# An antibody Fv at the surface of a Gilvibacter DUF2147 protein

The surface covered by this antibody Fv belongs to a DUF2147 domain-containing protein from Gilvibacter. Its strands display a mixture of hydrophobic and charged side chains, and its loops add both polar and nonpolar patches.

Target sequence, possibly a single domain: MKRRSLLFTVLFLLTHVVLTAQNSGKGPDAVLGRYWTPTKNAKIEIYKEGAKYYGKTVWTERSGVDTLNPDPKKRNQSLLGLVFLTDFTYDDGKYVDGQIYDPQNGNIYSCKMWLEPDGDLKARGYIGISLFGRTEVFEKIEE

Starting Fv: VH: QVQLVQSGAEVKKPGASVKVSCKAFGYYKFSVYIHWVRQAPGQGLEWVGWIILRSGEINYAQKFQGRVTMTRDTSISTAYMELSRLRSDDTAVYYCAREEAVSLALGIWGQGTMVTVSS VL: DIQMTQSPSSVSASVGDRVTIACRASESIIVFLNWYQQRPGKAPQLLIYAASNLQSGVPSRFSGSGSGTDFTLTINSLQPEDFATYYCQQAFSGRRTFGGGTKLEIK

Predicted structure:
Amino acid sequence: MKRRSLLFTVLFLLTHVVLTAQNSGKGPDAVLGRYWTPTKNAKIEIYKEGAKYYGKTVWTERSGVDTLNPDPKKRNQSLLGLVFLTDFTYDDGKYVDGQIYDPQNGNIYSCKMWLEPDGDLKARGYIGISLFGRTEVFEKIEE
Amino acid sequence: QVQLVQSGAEVKKPGASVKVSCKAFGYYKFSVYIHWVRQAPGQGLEWVGWIILRSGEINYAQKFQGRVTMTRDTSISTAYMELSRLRSDDTAVYYCAREEAVSLALGIWGQGTMVTVSS
Amino acid sequence: DIQMTQSPSSVSASVGDRVTIACRASESIIVFLNWYQQRPGKAPQLLIYAASNLQSGVPSRFSGSGSGTDFTLTINSLQPEDFATYYCQQAFSGRRTFGGGTKLEIK
């Protein structure tokens, strides 16, 4: 009597653990979606083109143009719709070999990104092989 | 355009305190670190400290520990630096500057606030 | 705190000259060394970050080099607007420090 009841309980727990694990992971495309910038004055959208991942600004608190862009022809383009995260490749749980563009200084940096268990996106820019810099947190926007 | 605008010049007596403001204008995607840097007349740049605008976390130069207080008001995107027990050698231009997220360099500077301490 | 030593403290040069300014850290800062230009009566402006990277909008006649403790700012073919004071600054430590400055004067 007790051994059969224990077996059903153990099987239920194992099934629940497997289902929970499947629901927590969506593979490389788990990053897709919208996020708040760390300052909460803009929203970004992570999207995929081919095998690579990108990020663009989809909402800003204040309008503006990309006045410090290294290309003079782009300096009148809106910050809304700006693609500033480019060319990320998924590799073993992280999005690597990408770049981040900062319109506030016109500079492009190497960058890596990863998801936290809560769905928030962390991004860390770096220079050369050095990883000295700050990790920025982009808070997930739930639909 | 990204910009830092500081409060106006101050004249103080020894022993008083001064509070300088730095309002951040423009589009910000990343965490905002506001640094304070001073320059006495004819002298070099001296780092005073930084504050993270959103969290209020601070880091002060050892020389100013116990005399400087940095605060902020996130609702108006403004950082403050207060220096107490003023001495004549605190006479300087006080700059605020914004740190770049990756390089950790001071890419954007305020216009400066002259603080004169005289009896 | 990490001490930053600049040399020379001043230099006289002519338009078209090549000038080199040195900066030494009291301990290794790897490549976390920034250079600033300050014109008279103005706020400083970032020139070079992470030892060798030009800030956007800075002319290519400016260059930086070095790692560890020894760093150099070079200005090729000086222009009239380059006569200013130059500061190095370490960003390796949480507590930043500046060098003493180098005043570049027209001869």
């Amino acid at each position: 009597m007790k051994r059969r009841s224990l077996l059903f309980t153990v099987l239920f727990l194992l099934t629940h653990v497997v289902l929970t694990a499947q629901n927590s992971g969506k593979g490389p495309d788990a990053v897709l979606g919208r996020y708040w910038t760390p300052t909460k004055n803009a929203k970004i959208e992570i999207y995929k083109e081919g095998a690579k991942y990108y990020g663009k600004t989809v909402w800003t608190e204040r309008s503006g143009v990309d006045t410090l862009n290294p290309d003079p022809k782009k300096r009148n383009q809106s910050l809304l719709g700006l693609v500033f995260l480019t060319d990320f490749t998924y590799d073993d749980g992280k999005y690597v070999d990408g770049q981040i563009y900062d319109p506030q200084n016109g500079n492009i940096y190497s960058c890596k990104m990863w998801l936290e268990p809560d769905g928030d996106l962390k991004a860390r820019g770096y220079i050369g092989i050095s990883l000295f810099g700050r990790t920025e947190v982009f808070e997930k926007i739930e639909e | 355009q990204v910009q830092l605008v500081q409060s106006g010049a101050e004249v103080k007596k020894p022993g008083a305190s001064v509070k300088v403001s730095c309002k951040a204008f423009g589009y910000y995607k990343f965490s905002v670190y506001i640094h304070w840097v001073r320059q006495a007349p004819g002298q070099g740049l001296e780092w005073v400290g930084w504050i993270i605008l959103r969290s209020g976390e601070i880091n002060y130069a050892q020389k100013f520990q116990g005399r400087v207080t940095m605060t902020r008001d996130t609702s108006i995107s403004t950082a403050y630096m207060e220096l107490s027990r003023l001495r004549s050698d605190d006479t300087a231009v006080y700059y605020c500057a914004r740190e770049e997220a990756v390089s950790l360099a001071l890419g954007i500077w305020g216009q400066g606030t002259m603080v004169t301490v005289s009896s | 705190d990490i001490q930053m030593t600049q040399s020379p403290s001043s230099v006289s040069a002519s338009v078209g000259d090549r000038v080199t300014i040195a900066c030494r850290a009291s301990e290794s800062i790897i490549v976390f060394l920034n250079w600033y230009q300050q014109r008279p009566g103005k706020a400083p402006q970032l020139l070079i970050y992470a030892a060798s990277n030009l800030q956007s909008g800075v002319p290519s006649r400016f260059s930086g080099s070095g790692s560890g403790t020894d760093f150099t700012l070079t200005i090729n073919s000086l222009q009239p607007e380059d006569f200013a004071t130059y500061y190095c600054q370490q960003a390796f430590s949480g507590r930043r420090t500046f060098g003493g400055g180098t005043k570049l004067e027209i001869k």

Numbering is sequential along each chain, not by antibody convention. All structures are computed, and every binding outcome is a prediction drawn from them rather than a measurement.

## The heavy-chain CDR-H2 and CDR-H1 contacts

In round 1, under heavy-chain R54N, predicted affinity moves upward. The CDR-H2 arginine lies close to target Lys40, whereas asparagine only grazes target Pro38 and Thr39. Relief of repulsion between positive charges is the likely benefit. This variant becomes the running best.

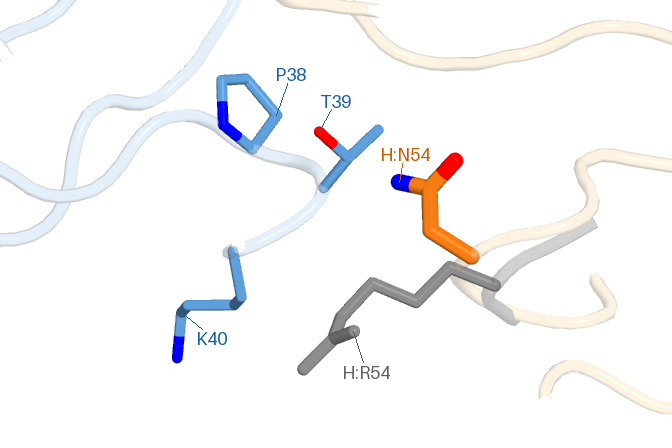
Heavy-chain R54N beside target Pro38, Thr39 and Lys40, with the old side chain gray, the new one orange and target residues blue. The close-ups each come from a single predicted structure, whose polar contacts are dashed; the text goes by what most predictions agree on, which may be fewer bonds.

With heavy-chain K29F in round 2, the modelled interface becomes neither stronger nor weaker. Both CDR-H1 side chains rest against target Phe84 and Pro103. Phenylalanine trades a hydrogen bond to target Thr57 for packing against Thr57 and Leu82 and a backbone bond to Gln104. Packing lost elsewhere may offset these gains, and lysine stays.

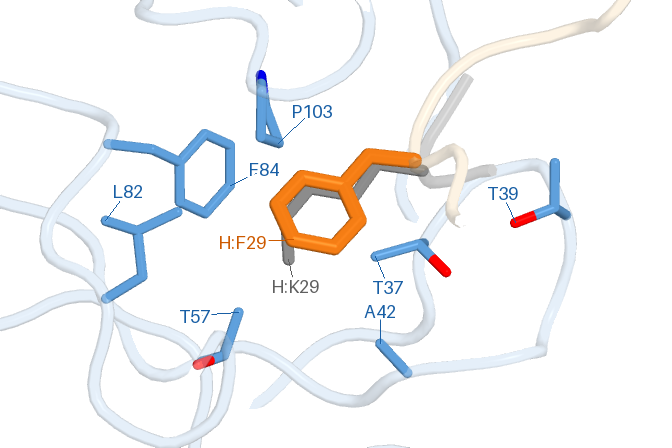
Heavy-chain K29F among target Thr57, Leu82, Phe84 and Pro103.

## The light-chain flank

Given light-chain F32E, the round 3 variant is expected to roughly equal the running best. In CDR-L1, glutamate lies against target Phe132 as phenylalanine does, suggesting that this contact does not require a ring. The swap is set aside.

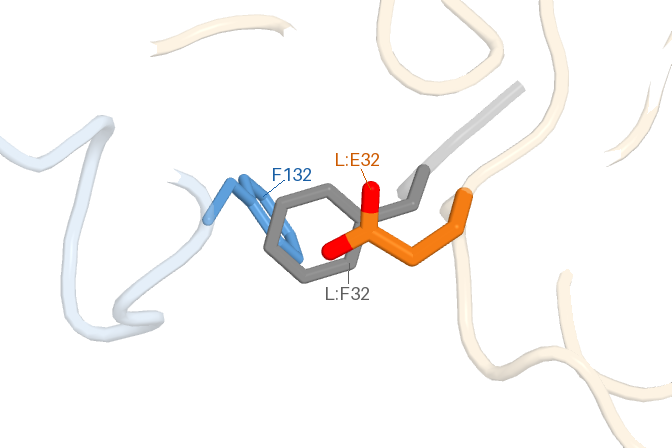
Light-chain F32E beside target Phe132.

In a word, the prediction for light-chain S56P in round 4 is neutral. This CDR-L2 serine brushes target Asn105, and proline only skims Asn105 and Asn107. The position seems too peripheral to matter much, and serine remains.

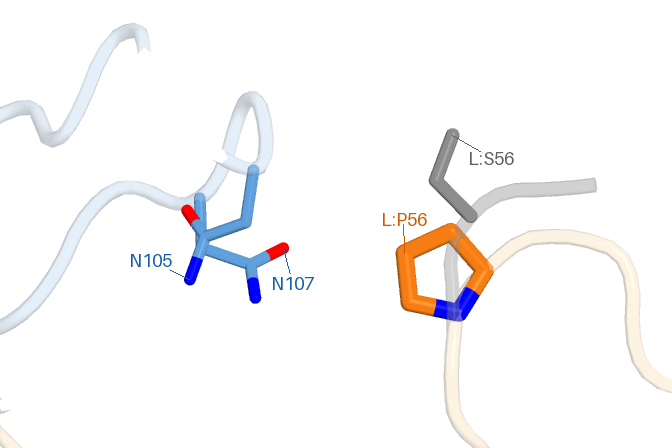
Light-chain S56P near target Asn105 and Asn107.

## CDR-H1 and CDR-H3 along the target strands

In round 5, predicted binding with heavy-chain Y28K worsens sharply. Tyrosine contacts target Gln104 while its backbone hydrogen-bonds to Thr39 and Asn41. The lysine variant cannot be placed reliably on the target, so the cause remains uncertain, and the swap is dropped.

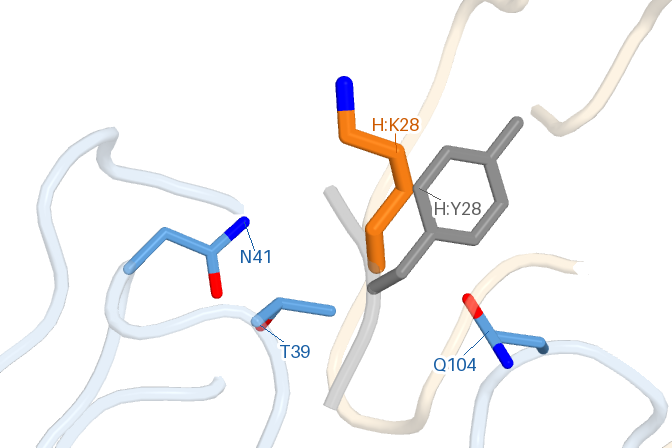
Heavy-chain Y28K with target Thr39, Asn41 and Gln104.

Under heavy-chain A101F in round 6, computed affinity moves far upward. The CDR-H3 alanine offers only a backbone hydrogen bond to target Arg134. Phenylalanine nestles among target Ile100, Asp102, Tyr109, Arg134 and Glu136, and its backbone bonds to Tyr109 instead. The ring probably fills space that a methyl group leaves empty. Heavy-chain R54N/A101F is now the running best.

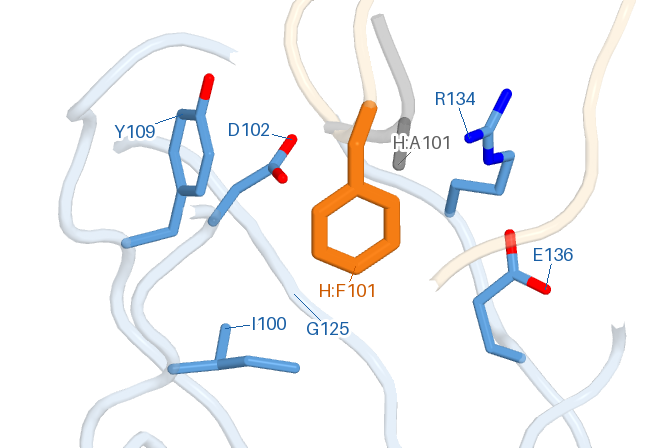
Heavy-chain A101F among target Ile100, Asp102, Tyr109, Arg134 and Glu136.

With heavy-chain S31A in round 7, the modelled interface becomes weaker. Alanine keeps the backbone hydrogen bonds to target Arg134 and Glu136 but lacks the hydroxyl that also bonds to Glu136. That loss plausibly explains the decline, and serine is retained.

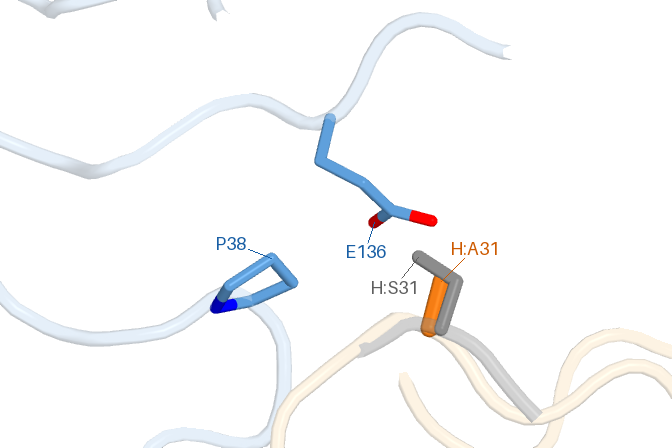
Heavy-chain S31A beside target Pro38 and Glu136.

Given heavy-chain F30K, the round 8 variant is expected to fall far short of the running best. Phenylalanine sits among target Phe84, Ile100, Asp102, Glu136 and Phe138. No dependable binding geometry emerges for lysine, whose charge presumably suits this partly hydrophobic site poorly despite the nearby acids. The swap is discarded.

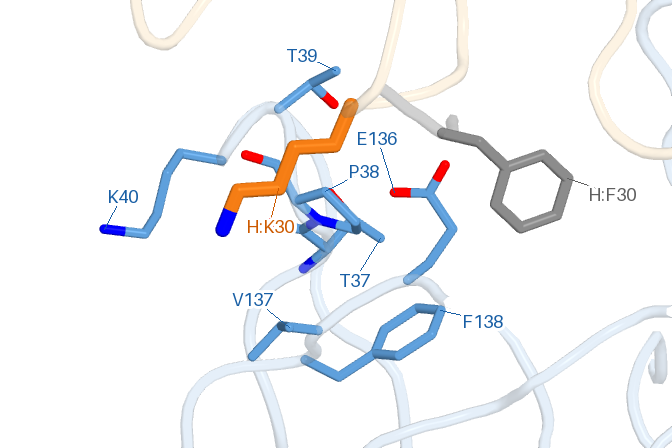
Heavy-chain F30K, laid onto the earlier design's pose, near target Pro38, Thr39, Glu136 and Phe138.

## Around target Phe132, Arg134 and Glu136

Heavy-chain L104Q, in round 9, is best summed up as neutral in the prediction. The CDR-H3 leucine leans on target Phe132 and Arg134. Glutamine gives up the former but packs against and hydrogen-bonds to the latter, apparently an even exchange. Leucine stays.

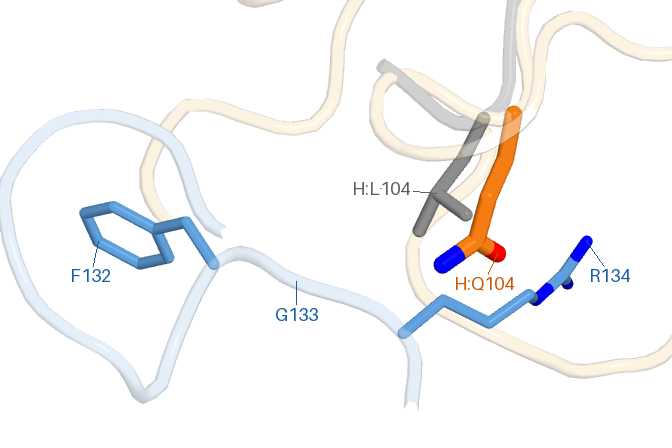
Heavy-chain L104Q beside target Phe132, Gly133 and Arg134.

In round 10, computed binding with light-chain A50K worsens. Lysine preserves this CDR-L2 contact with target Phe132 and adds a hydrogen bond to its backbone, so the local contacts do not explain the result. The longer side chain may shift the Fv, since heavy-chain Lys29 and Ser31 lose backbone bonds to the target. Alanine is kept.

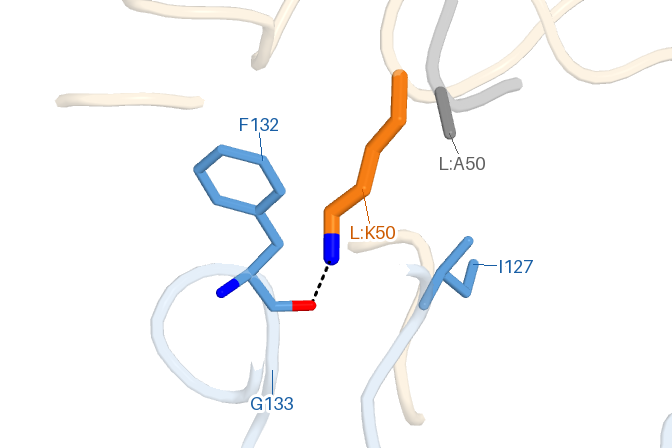
Light-chain A50K near target Ile127, Phe132 and Gly133.

Under heavy-chain L104T in round 11, predicted affinity moves downward. Threonine loses leucine's contact with target Phe132 and scarcely reaches Arg134. Because the longer glutamine is tolerated, reach seems to matter more here than hydrophobicity. The running best is unchanged.

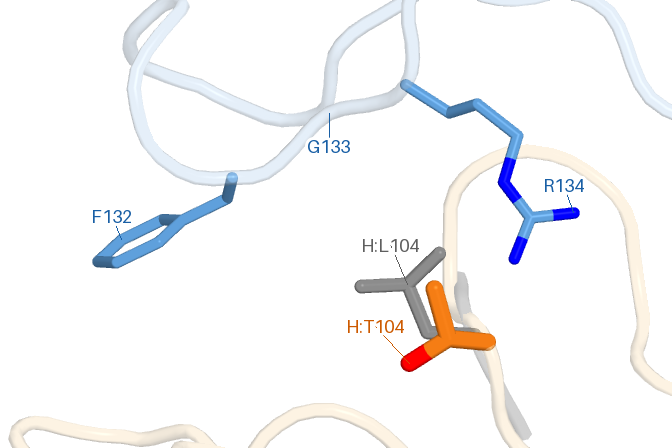
Heavy-chain L104T beside target Phe132, Gly133 and Arg134.

With heavy-chain S31D in round 12, the interface is predicted to become weaker. Aspartate retains the backbone bond to target Glu136, loses that to Arg134, and replaces serine's hydroxyl with a negative charge beside Glu136. Together with the alanine result, this suggests a preference for a hydrogen-bond donor. Serine again remains.

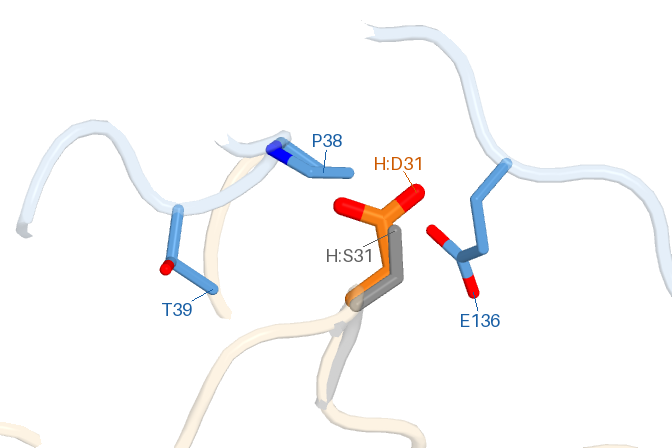
Heavy-chain S31D near target Pro38, Thr39 and Glu136.

## The CDR3 loops facing target Tyr109 and Arg134

Given heavy-chain S103R, the round 13 variant is expected to surpass the running best. Serine makes only glancing contact with target Ile127 and Phe132, whereas arginine hydrogen-bonds to target Asn107 and Tyr109 and lies against the tyrosine. Its length and guanidinium group probably supply the gain, although CDR-H1 contacts also rearrange. The swap is carried forward.

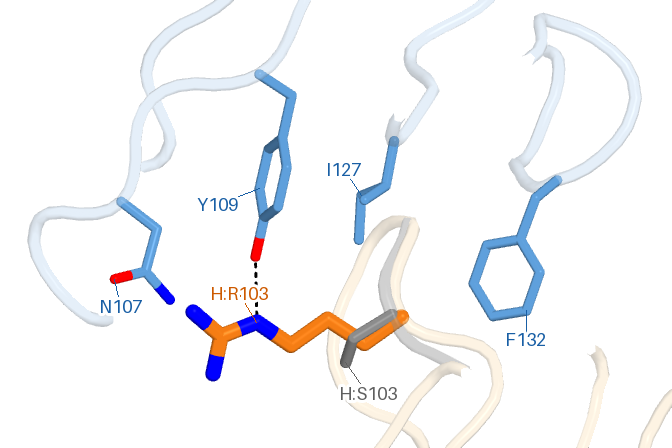
Heavy-chain S103R among target Asn107, Tyr109, Ile127 and Phe132.

For light-chain R96A in round 14, the one-word prediction is neutral. Alanine removes a CDR-L3 positive charge near target Arg134 and makes no lasting contact itself. Heavy-chain Tyr33 meanwhile loses its hydrogen bond to target Arg134, perhaps cancelling any relief. The swap is not adopted.

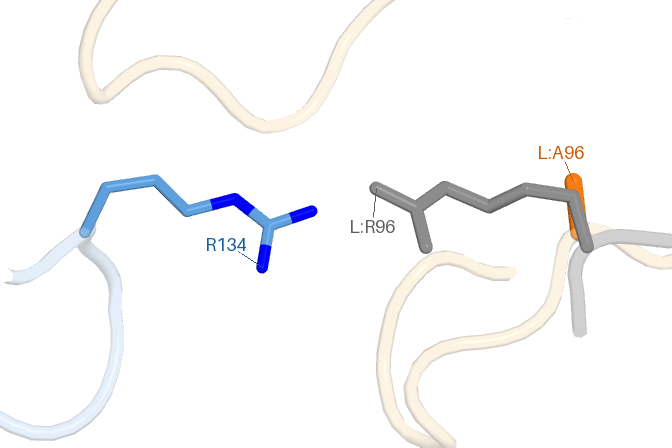
Light-chain R96A near target Arg134.

In round 15, modelled binding with heavy-chain F101H worsens greatly. Histidine contacts target Arg134 and hydrogen-bonds to Glu136, but forfeits phenylalanine's packing against target Ile100, Asp102 and Tyr109 and its backbone bond to Tyr109. Neighbouring CDR-H3 residues also lose hydrogen bonds. A smaller, more polar ring appears unable to fill this site, and phenylalanine stays.

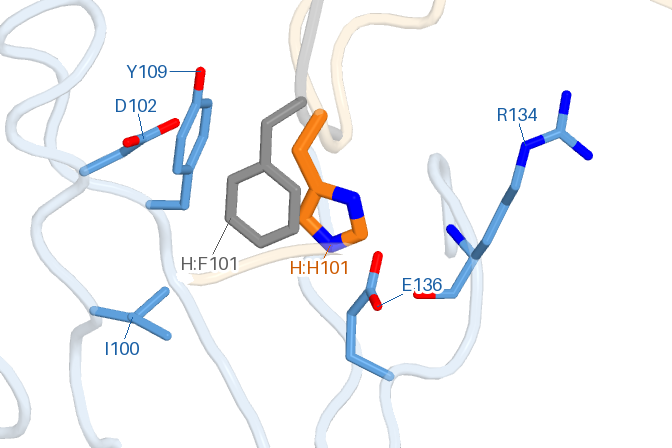
Heavy-chain F101H among target Ile100, Asp102, Tyr109, Arg134 and Glu136.

## The interface as a whole

The overall best design carries heavy-chain R54N/A101F/S103R. It is predicted to bind far better than the starting Fv, and its interface is modelled with confidence.

Final Fv: VH: QVQLVQSGAEVKKPGASVKVSCKAFGYYKFSVYIHWVRQAPGQGLEWVGWIILNSGEINYAQKFQGRVTMTRDTSISTAYMELSRLRSDDTAVYYCAREEFVRLALGIWGQGTMVTVSS VL: DIQMTQSPSSVSASVGDRVTIACRASESIIVFLNWYQQRPGKAPQLLIYAASNLQSGVPSRFSGSGSGTDFTLTINSLQPEDFATYYCQQAFSGRRTFGGGTKLEIK

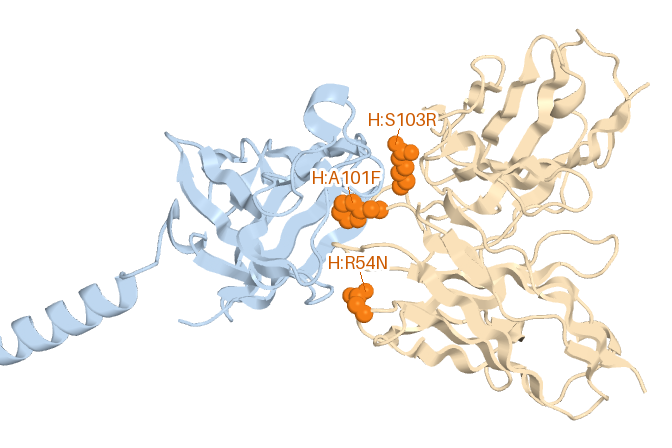
The whole final complex, with the target pale blue, the binder pale orange and side chains that differ from the start as orange spheres.

The predictions favor an interface carried by CDR-H1 and CDR-H3, with phenylalanines at heavy-chain positions 30 and 101 against target Ile100, Asp102 and Glu136. Around them, the preferred heavy-chain residues are tyrosine at 28, a small hydrogen-bond donor at 31 for target Glu136, and an uncharged residue at 54 near target Lys40. Heavy-chain position 103 benefits from an arginine that reaches target Asn107 and Tyr109, and heavy-chain position 104 from enough length to meet target Arg134. The salt bridge from heavy-chain Glu99 to target Arg134 and the packing of heavy-chain Val102 appear in both starting and final models but are untested.

Heavy-chain position 29 and light-chain positions 32, 56 and 96 tolerate the swaps tried. The predictions disfavor alanine or aspartate at heavy-chain 31, threonine at heavy-chain 104 and lysine at light-chain 50. They weigh most heavily against lysine at heavy-chain 28 or 30 and histidine at heavy-chain 101, where this target appears to want large, mostly nonpolar aromatic side chains.